# Fitting a nanobody to a DUF1440 domain-containing protein

The surface this nanobody covers is a patchwork of helices and loops on a DUF1440 domain-containing protein from Actinomycetes. The helices present mostly charged side chains, many acidic, while the loops offer prolines and exposed backbone.

Target sequence: MSDHATMSELLHRPSRPSRSGLAGTVSAGLIAGVLATMAKGRAEAWLQPVAERVWPPTDAEKRVPGADPADHPENMPPSEIAERAVTAVDRDEADDADLVGAVGAQLHWGMGLGFAAAYAVAAGRYPRLRFGLGAPAGLALYAATHGSTLPMAGLQPRPWKMPPAAVAWEVGSHVVYGMALEALLRQQARYTR

Starting nanobody: QVQLQESGGGLVQAGGSLRLSCAASGYTGSISSDGWYRQAPGKEREFVAAISWNGRTNYADSVKGRFTISRDNAKNTVYLQMNSLKPEDTAVYYCAALVYGDGYKEYWGQGTQVTVSS

Co-folded model of the target and the binder:
Amino acid sequence: MSDHATMSELLHRPSRPSRSGLAGTVSAGLIAGVLATMAKGRAEAWLQPVAERVWPPTDAEKRVPGADPADHPENMPPSEIAERAVTAVDRDEADDADLVGAVGAQLHWGMGLGFAAAYAVAAGRYPRLRFGLGAPAGLALYAATHGSTLPMAGLQPRPWKMPPAAVAWEVGSHVVYGMALEALLRQQARYTR
Amino acid sequence: QVQLQESGGGLVQAGGSLRLSCAASGYTGSISSDGWYRQAPGKEREFVAAISWNGRTNYADSVKGRFTISRDNAKNTVYLQMNSLKPEDTAVYYCAALVYGDGYKEYWGQGTQVTVSS
């Protein structure tokens, strides 16, 4: 048998890029990021009512920024960022709830996909970051956002000033995100060795 | 100890305006939010408006567009500007503060009567 691939083999051979290439790594991160962001949303929807049964929030606690995505989605950081950004461009457009909602959704997905791409690149350079099946990556995202940048920007309180149920479902959803992201990246890596 | 005192209530014609004030004293700990609630005779107390420490506001659907909550941090005072008042707005209005210290605590004023005549 010849070492040359036949024309049929060349036309049907999967054209998968190497994971060592920057473009391939970013693409793998974005694909995994879509699914991990969906998994995080599912986890939030399930974890929030569970955590709230253990630590029932008061009516006032549910209105704390970031505390209640189910009943107060307008108080969540992506919605607040969207409102501030639209106001900065055009105050009259800030009253358009459909526009602010669309911008907030884009920011939410952009953050999930952006972190996933950054994690894929960083984990390629520093394989130790992949330790713990992705849970540490999810916790690092939680610490970098809800533990620091979001409170510093005035978008929600620091975690110790959040209602306890909100800390629980938020940490849990970020762990799910990190684990889903890492699992999907590992699955993709099997095709590019 | 935190004490809240409402003022500015009274009798007003339908379509009129009132401005409620809630002055806080004895503050300790971190204020998470200030809010207004109301209770009409024979009804449960209901949420009206809140303002969080970062300036985020929330309104009940029944008052959205007519009422505006604001806060003056220098005076430790929260305001409720009530415009386009309706007889259905007749109630005792209470201010409340959610304060974080050793856990969350809610503090309530004694209330101020608002009566809207036809």

Residues are numbered sequentially along each chain, not by an antibody scheme. Every structure here, and every judgment that binding rises, falls or holds, is computed rather than measured. Each variant is made from the parent, the best design so far.

## S30W, W53F and Y100P

What is the verdict on S30W, W53F and Y100P? Strongly detrimental, by prediction. In the parent, binder Ser30 hydrogen-bonds to target Lys161, Trp53 rests against target Gly154, Gln156 and Pro157, and Tyr100 touches target Lys161 and bonds to the Trp160 backbone. The variant cannot be placed reliably, so no single mutation takes the blame.

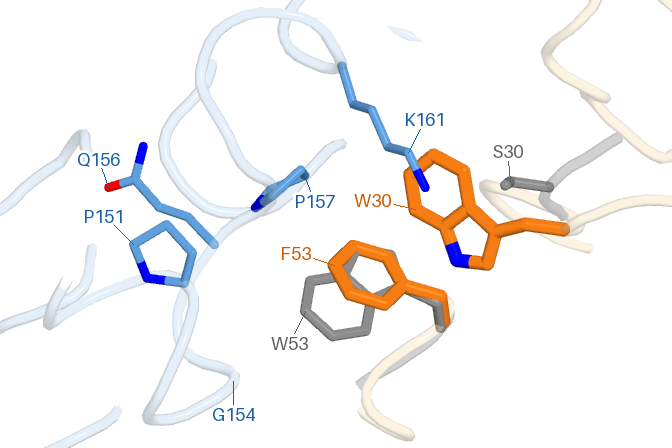
W53F and S30W are overlaid on the parent's pose near target Pro157 and Lys161, with old side chains gray, new ones orange and target residues blue. In every panel, a dashed line is a polar contact in that particular model; the text follows the consensus of the predictions, so the two can differ.

## S30W, N58Q and Y104R

Are S30W, N58Q and Y104R a gain or a loss? A predicted gain. In CDR1, Trp30 trades serine's hydrogen bond for packing against target Pro157 and Lys161. In CDR2, Gln58 keeps the bond to target Asn75 and exchanges one to Glu74 for one to the Arg63 backbone. In CDR3, Arg104 leaves target Lys161 and Pro163, meets Pro164 and forms a salt bridge with Glu61.

Added burial and charge pairing may both help, despite binder Tyr100 losing its backbone bond. This variant becomes the parent.

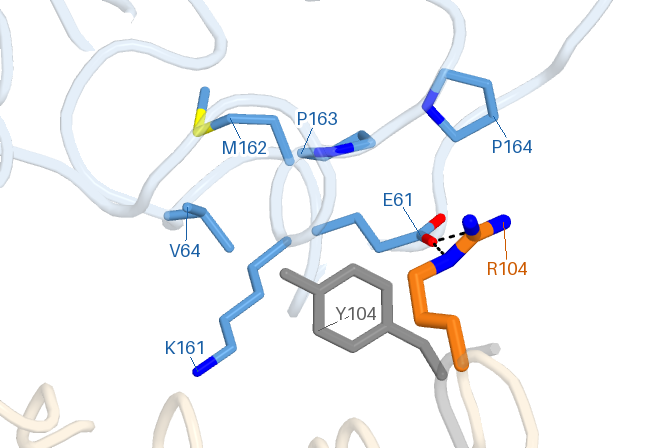
Y104R is shown with target Glu61, Lys161 and Pro164.

## S32E and Y100R

How does the variant with S32E and Y100R fare? Far worse than the parent, as modelled. Binder Ser32 only grazes target Val64, and Tyr100 leans on target Lys161. Arginine might be repelled by that lysine, but no dependable pose is available to check.

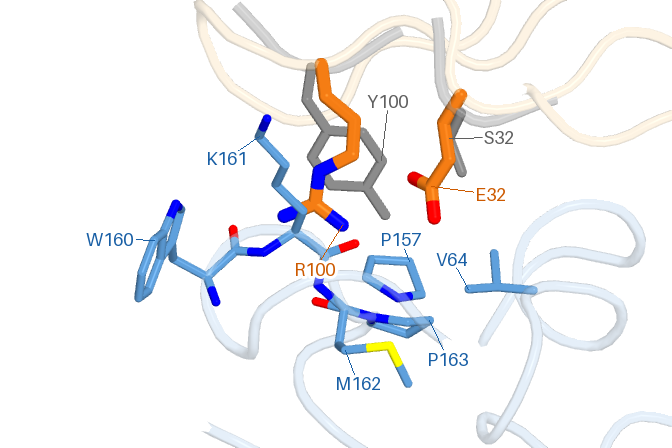
Y100R and S32E are overlaid on the parent's pose near target Val64 and Lys161.

## R104Y and E106D

And the verdict on R104Y with E106D? Severely detrimental in the prediction, with no trustworthy pose. Restoring tyrosine removes the charge that pairs with target Glu61, while aspartate may be too short to keep binder Glu106's hydrogen bond to target Thr58.

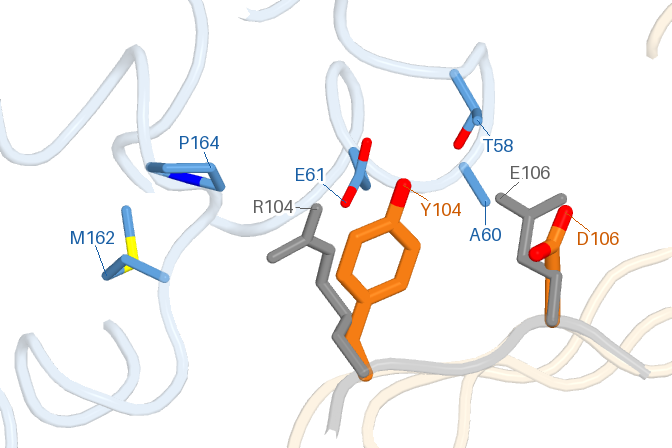
R104Y and E106D are overlaid on the parent's pose near target Thr58 and Glu61.

## L98A, Y100L and E106P

Do L98A, Y100L and E106P add to binding or subtract? They are expected to subtract heavily. In the parent's CDR3, Leu98 covers target Ala60 and Glu61, Tyr100 meets target Lys161, and Glu106 bonds to target Thr58. Proline cannot make that side-chain bond and may bend the loop, although the new arrangement is uncertain.

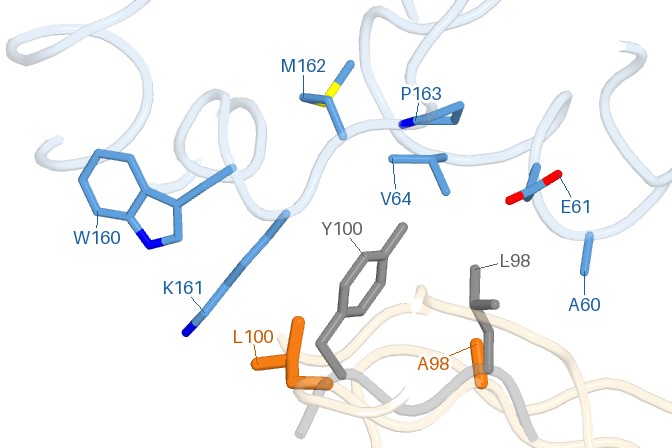
Y100L and L98A are overlaid on the parent's pose near target Ala60, Glu61 and Lys161.

## W53S and Q58N

How do W53S and Q58N compare with the parent? Far worse, computationally, and without a settled pose. Serine is too small to replace binder Trp53 across target Gly154, Gln156 and Pro157. Shortening binder Gln58 may cost its bond to the target's Arg63 backbone, but the starting design docks with asparagine there, making the missing ring the likelier cause.

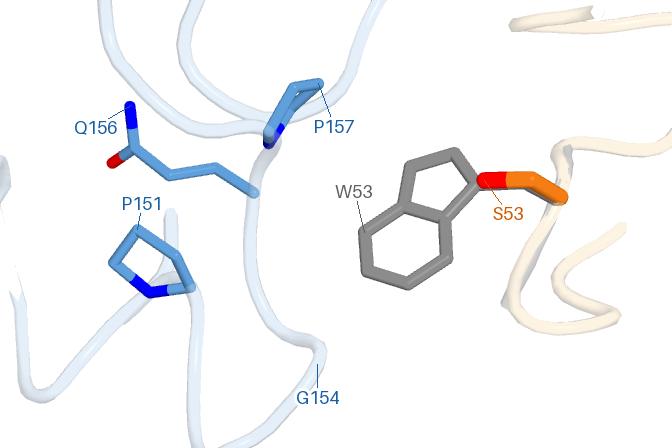
W53S is overlaid on the parent's pose near target Gly154, Gln156 and Pro157.

## Q58F, Y100H and R104S

What verdict do Q58F, Y100H and R104S receive? Highly detrimental, as computed. Phenylalanine cannot reproduce glutamine's hydrogen bonds to target Arg63 and Asn75, histidine offers target Lys161 a smaller ring, and serine has no charge for target Glu61. These are inferences, since the variant's placement is unresolved.

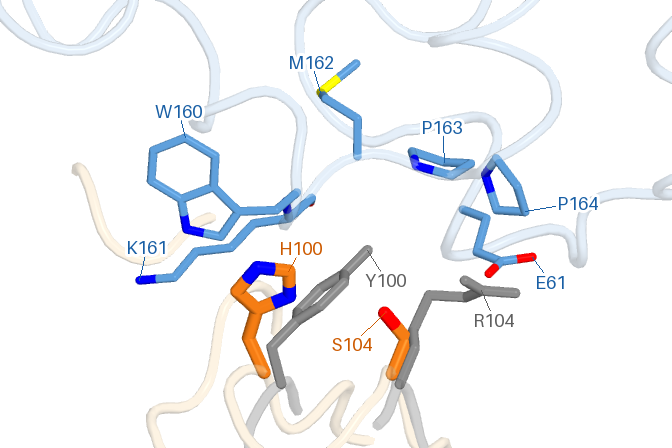
Y100H and R104S are overlaid on the parent's pose near target Glu61 and Lys161.

## S52L, L98T and R104N

Would you call S52L, L98T and R104N a gain or a loss? A large predicted loss, with no clear docking. Leucine may crowd target Pro65 where serine fits, threonine offers less nonpolar surface to target Ala60 and Glu61, and asparagine forfeits the salt bridge to that glutamate.

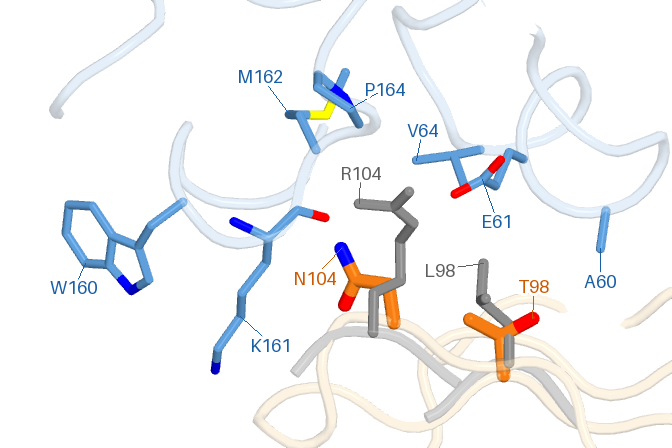
R104N and L98T are overlaid on the parent's pose near target Ala60 and Glu61.

## S32T and S52N

How does the pair S32T and S52N fare? About equally, by prediction. Binder Thr32 sits more fully against target Val64 and bonds to the Lys161 backbone, while Asn52 touches target Pro65 as serine does. Binder Arg56, however, loses its bond to target Asn75, perhaps cancelling the benefit. The parent stays.

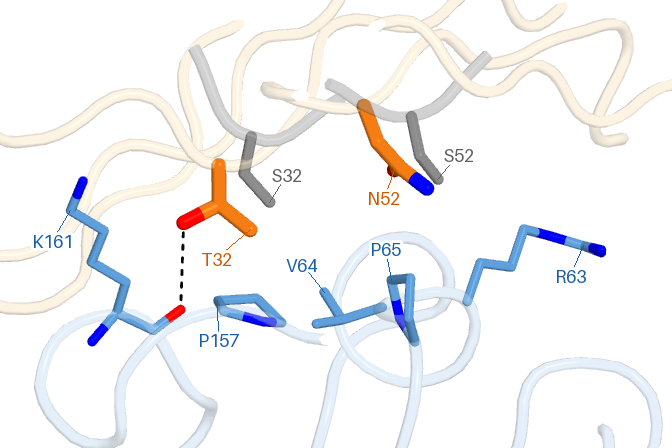
S32T and S52N are shown with target Val64, Pro65 and Lys161.

## L98A and Y100E

Your verdict on L98A with Y100E? Detrimental, as modelled. Binder Ala98 still reaches target Ala60 and Glu61, with a smaller side chain. Binder Glu100 touches target Lys161 and Met162 but brings its negative charge close to Glu61, so repulsion plausibly contributes.

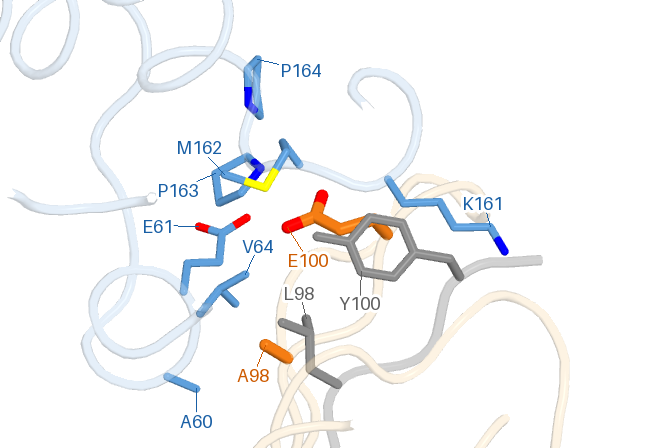
Y100E and L98A are shown with target Ala60, Glu61 and Lys161.

## N54L and R56H

Is binding gained or lost with N54L and R56H? Much is predicted to be lost, and no reliable pose emerges. Binder Asn54 bonds to the target's Gly154 backbone, which leucine's side chain cannot do. Binder Arg56 bonds to target Glu74 and Asn75 and pairs with Glu83; the shorter, mostly neutral histidine is probably a poor substitute.

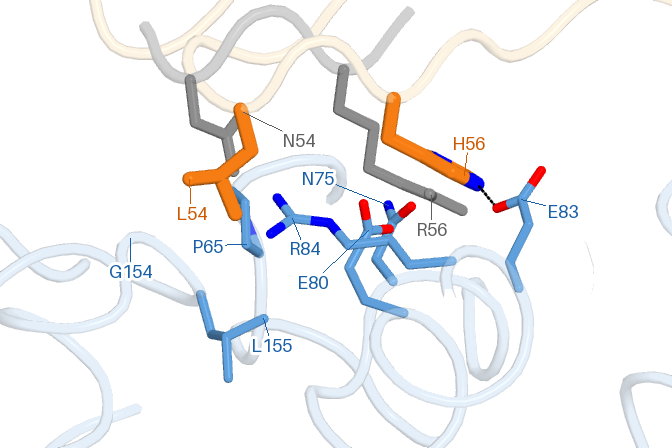
R56H and N54L are shown with target Asn75, Glu83 and Gly154.

## A50L and Y100P

How do A50L and Y100P fare against the parent? Better, in the prediction. Binder Ala50 makes no lasting contact, whereas leucine reaches target Ala60 and Arg63, apparently filling unused space. Binder Pro100 keeps tyrosine's contact with target Lys161 and may stiffen CDR3. Nearby, binder Trp53 leaves target Gly154 and takes over target Pro65 from binder Ser52. Both mutations pass into the new parent.

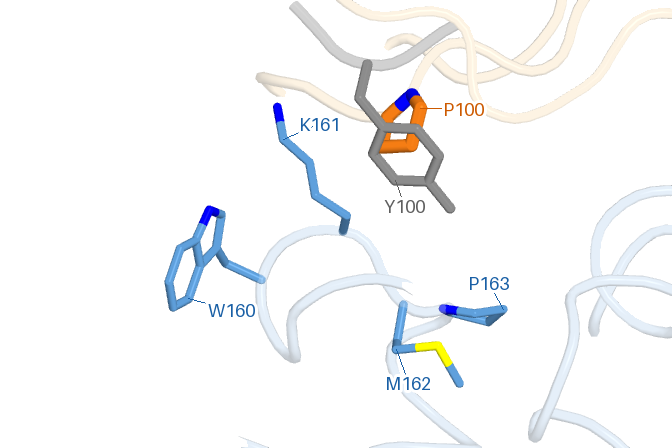
Y100P is shown with target Trp160, Lys161 and Pro163.

## R56L and L98F

What is the judgment on R56L with L98F? Strongly detrimental, by computation. Binder Leu56 touches target Pro65, Asn75 and Glu80 but gives up the salt bridge to Glu83. Binder Phe98 keeps target Ala60 and loses Glu61. Nonpolar contact seems a poor exchange for charge pairing on this acidic patch, though either mutation could be responsible.

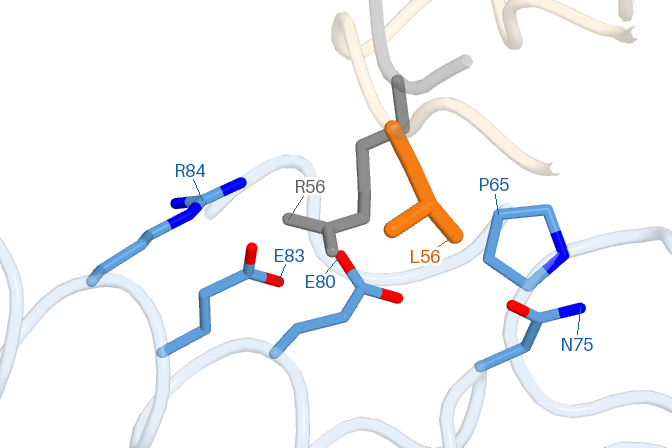
R56L is shown with target Pro65, Asn75, Glu80 and Glu83.

## L50A, W53F and K105T

Do L50A, W53F and K105T amount to a gain or a loss? A modelled loss. Binder Ala50 lets go of target Ala60 and only brushes Arg63, while Thr105 loses lysine's salt bridge to target Glu61. Binder Phe53 keeps tryptophan's partners and adds target Gly154, which points suspicion toward the other two mutations.

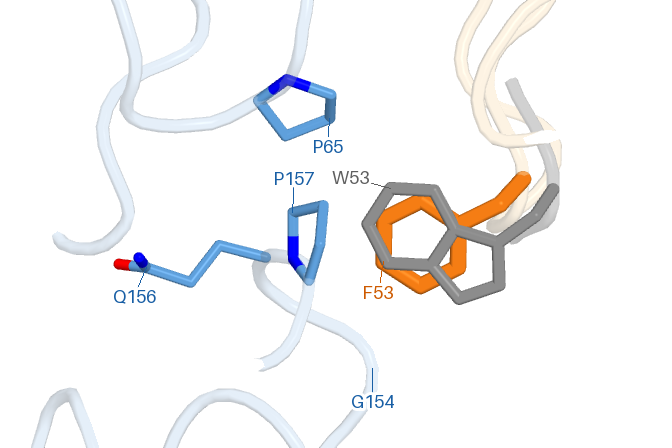
W53F is shown with target Pro65, Gly154, Gln156 and Pro157.

## N54Y, Q58G and L98Y

Where do N54Y, Q58G and L98Y leave the design? Far behind the parent in predicted binding. They replace the amides that bond to target Gly154, Arg63 and Asn75, and put a bulky ring where leucine meets target Ala60 and Glu61. Without a credible pose, lost bonds and crowding both remain possible causes.

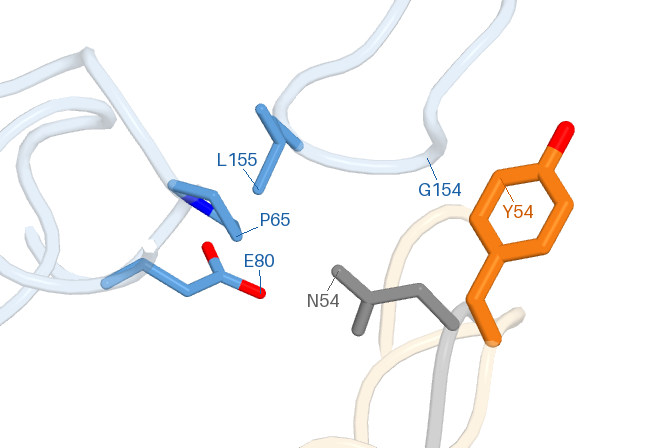
N54Y is overlaid on the parent's pose near target Gly154 and Leu155.

## R56K and P100Y

The verdict on R56K with P100Y? Neutral, as predicted. Binder Lys56 pairs with target Glu80 in place of Glu83 and touches Asn75, suggesting that positive charge matters more than the exact partner. Binder Tyr100 meets target Lys161 as proline does, hinting that Leu50 supplies much of the earlier gain. The parent is kept.

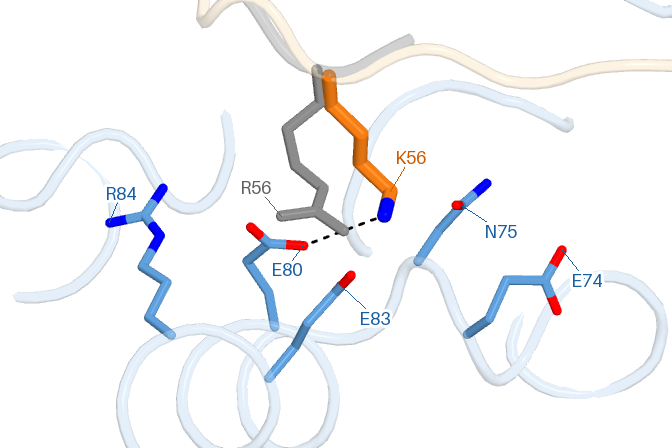
R56K is shown with target Asn75, Glu80 and Glu83.

## S32N, L50Q and K105E

Would you expect a gain or a loss from S32N, L50Q and K105E? The computed answer is a loss. Binder Asn32 and Gln50 gain bonds to the target backbone at Lys161 and Arg63, respectively. Yet Gln50 drops leucine's contact with target Ala60, and Glu105 no longer engages target Glu61, whose charge it now shares. The new bonds apparently do not compensate.

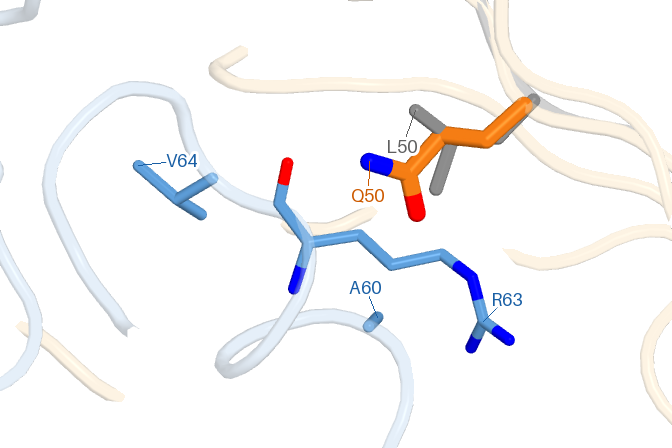
L50Q is shown with target Ala60, Arg63 and Val64.

## S33M, R56L and P100V

How does the variant with S33M, R56L and P100V fare? Far worse, as modelled. Binder Met33 reaches target Arg63 and Val64, where serine only skims Ala60, and Val100 keeps target Lys161. But binder Leu56 again lacks the bridge to target Glu83, a plausible cause, while binder Trp53 and Leu98 slip off target Pro65 and Ala60, respectively.

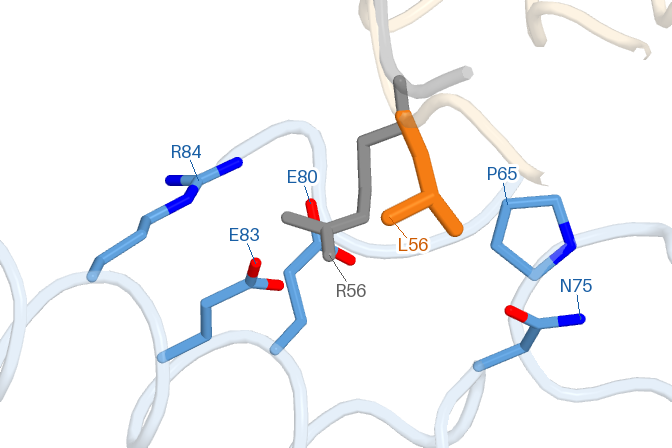
R56L is shown with target Pro65, Asn75 and Glu83.

## What this target wants from a binder

The best design carries S30W, A50L, N58Q, Y100P and Y104R. It is predicted to bind far better than the starting nanobody, and its interface is modelled with confidence.

Final sequence: QVQLQESGGGLVQAGGSLRLSCAASGYTGWISSDGWYRQAPGKEREFVALISWNGRTQYADSVKGRFTISRDNAKNTVYLQMNSLKPEDTAVYYCAALVPGDGRKEYWGQGTQVTVSS

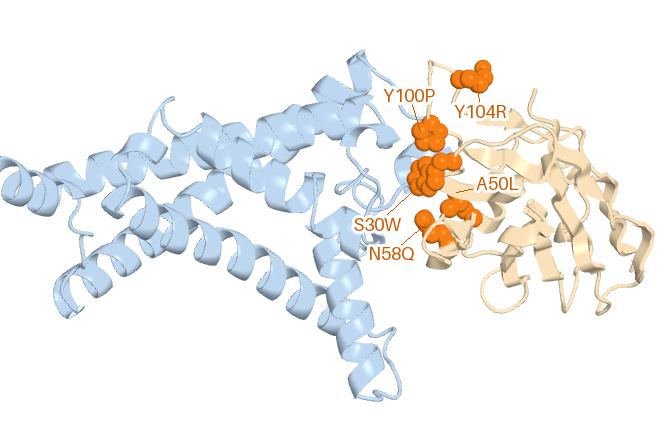
The final complex has the target in pale blue and the binder in pale orange, with side chains that differ from the start as orange spheres.

The predictions favor broad nonpolar side chains over the target's prolines: binder Trp30 against Pro157 and Lys161, and binder Trp53 against Pro65, Gln156 and Pro157. Binder Phe47, Leu50 and Leu98 together cover the target helix at Ala60, Glu61 and Arg63. Binder position 100 accepts proline or tyrosine against target Lys161.

They also favor positive charge facing the target's acids, with arginine or lysine at binder position 56 for Glu83 or Glu80, and a basic CDR3 residue for Glu61. Arg104 fills that role at first, and Lys105 does in the final design. Hydrogen bonds complete the interface, from binder Tyr37 to target Asp59, Asn54 to target Gly154, Gln58 to target Arg63 and Asn75, and Glu106 to target Thr58.

They disfavor variants that remove the charge at binder position 56, put acids near target Glu61, shrink binder Trp53 to serine or replace either interface leucine. Because the mutations come in groups, each of these lessons is an inference. Extra contacts alone do not ensure better predicted binding, particularly when a salt bridge is lost along the way.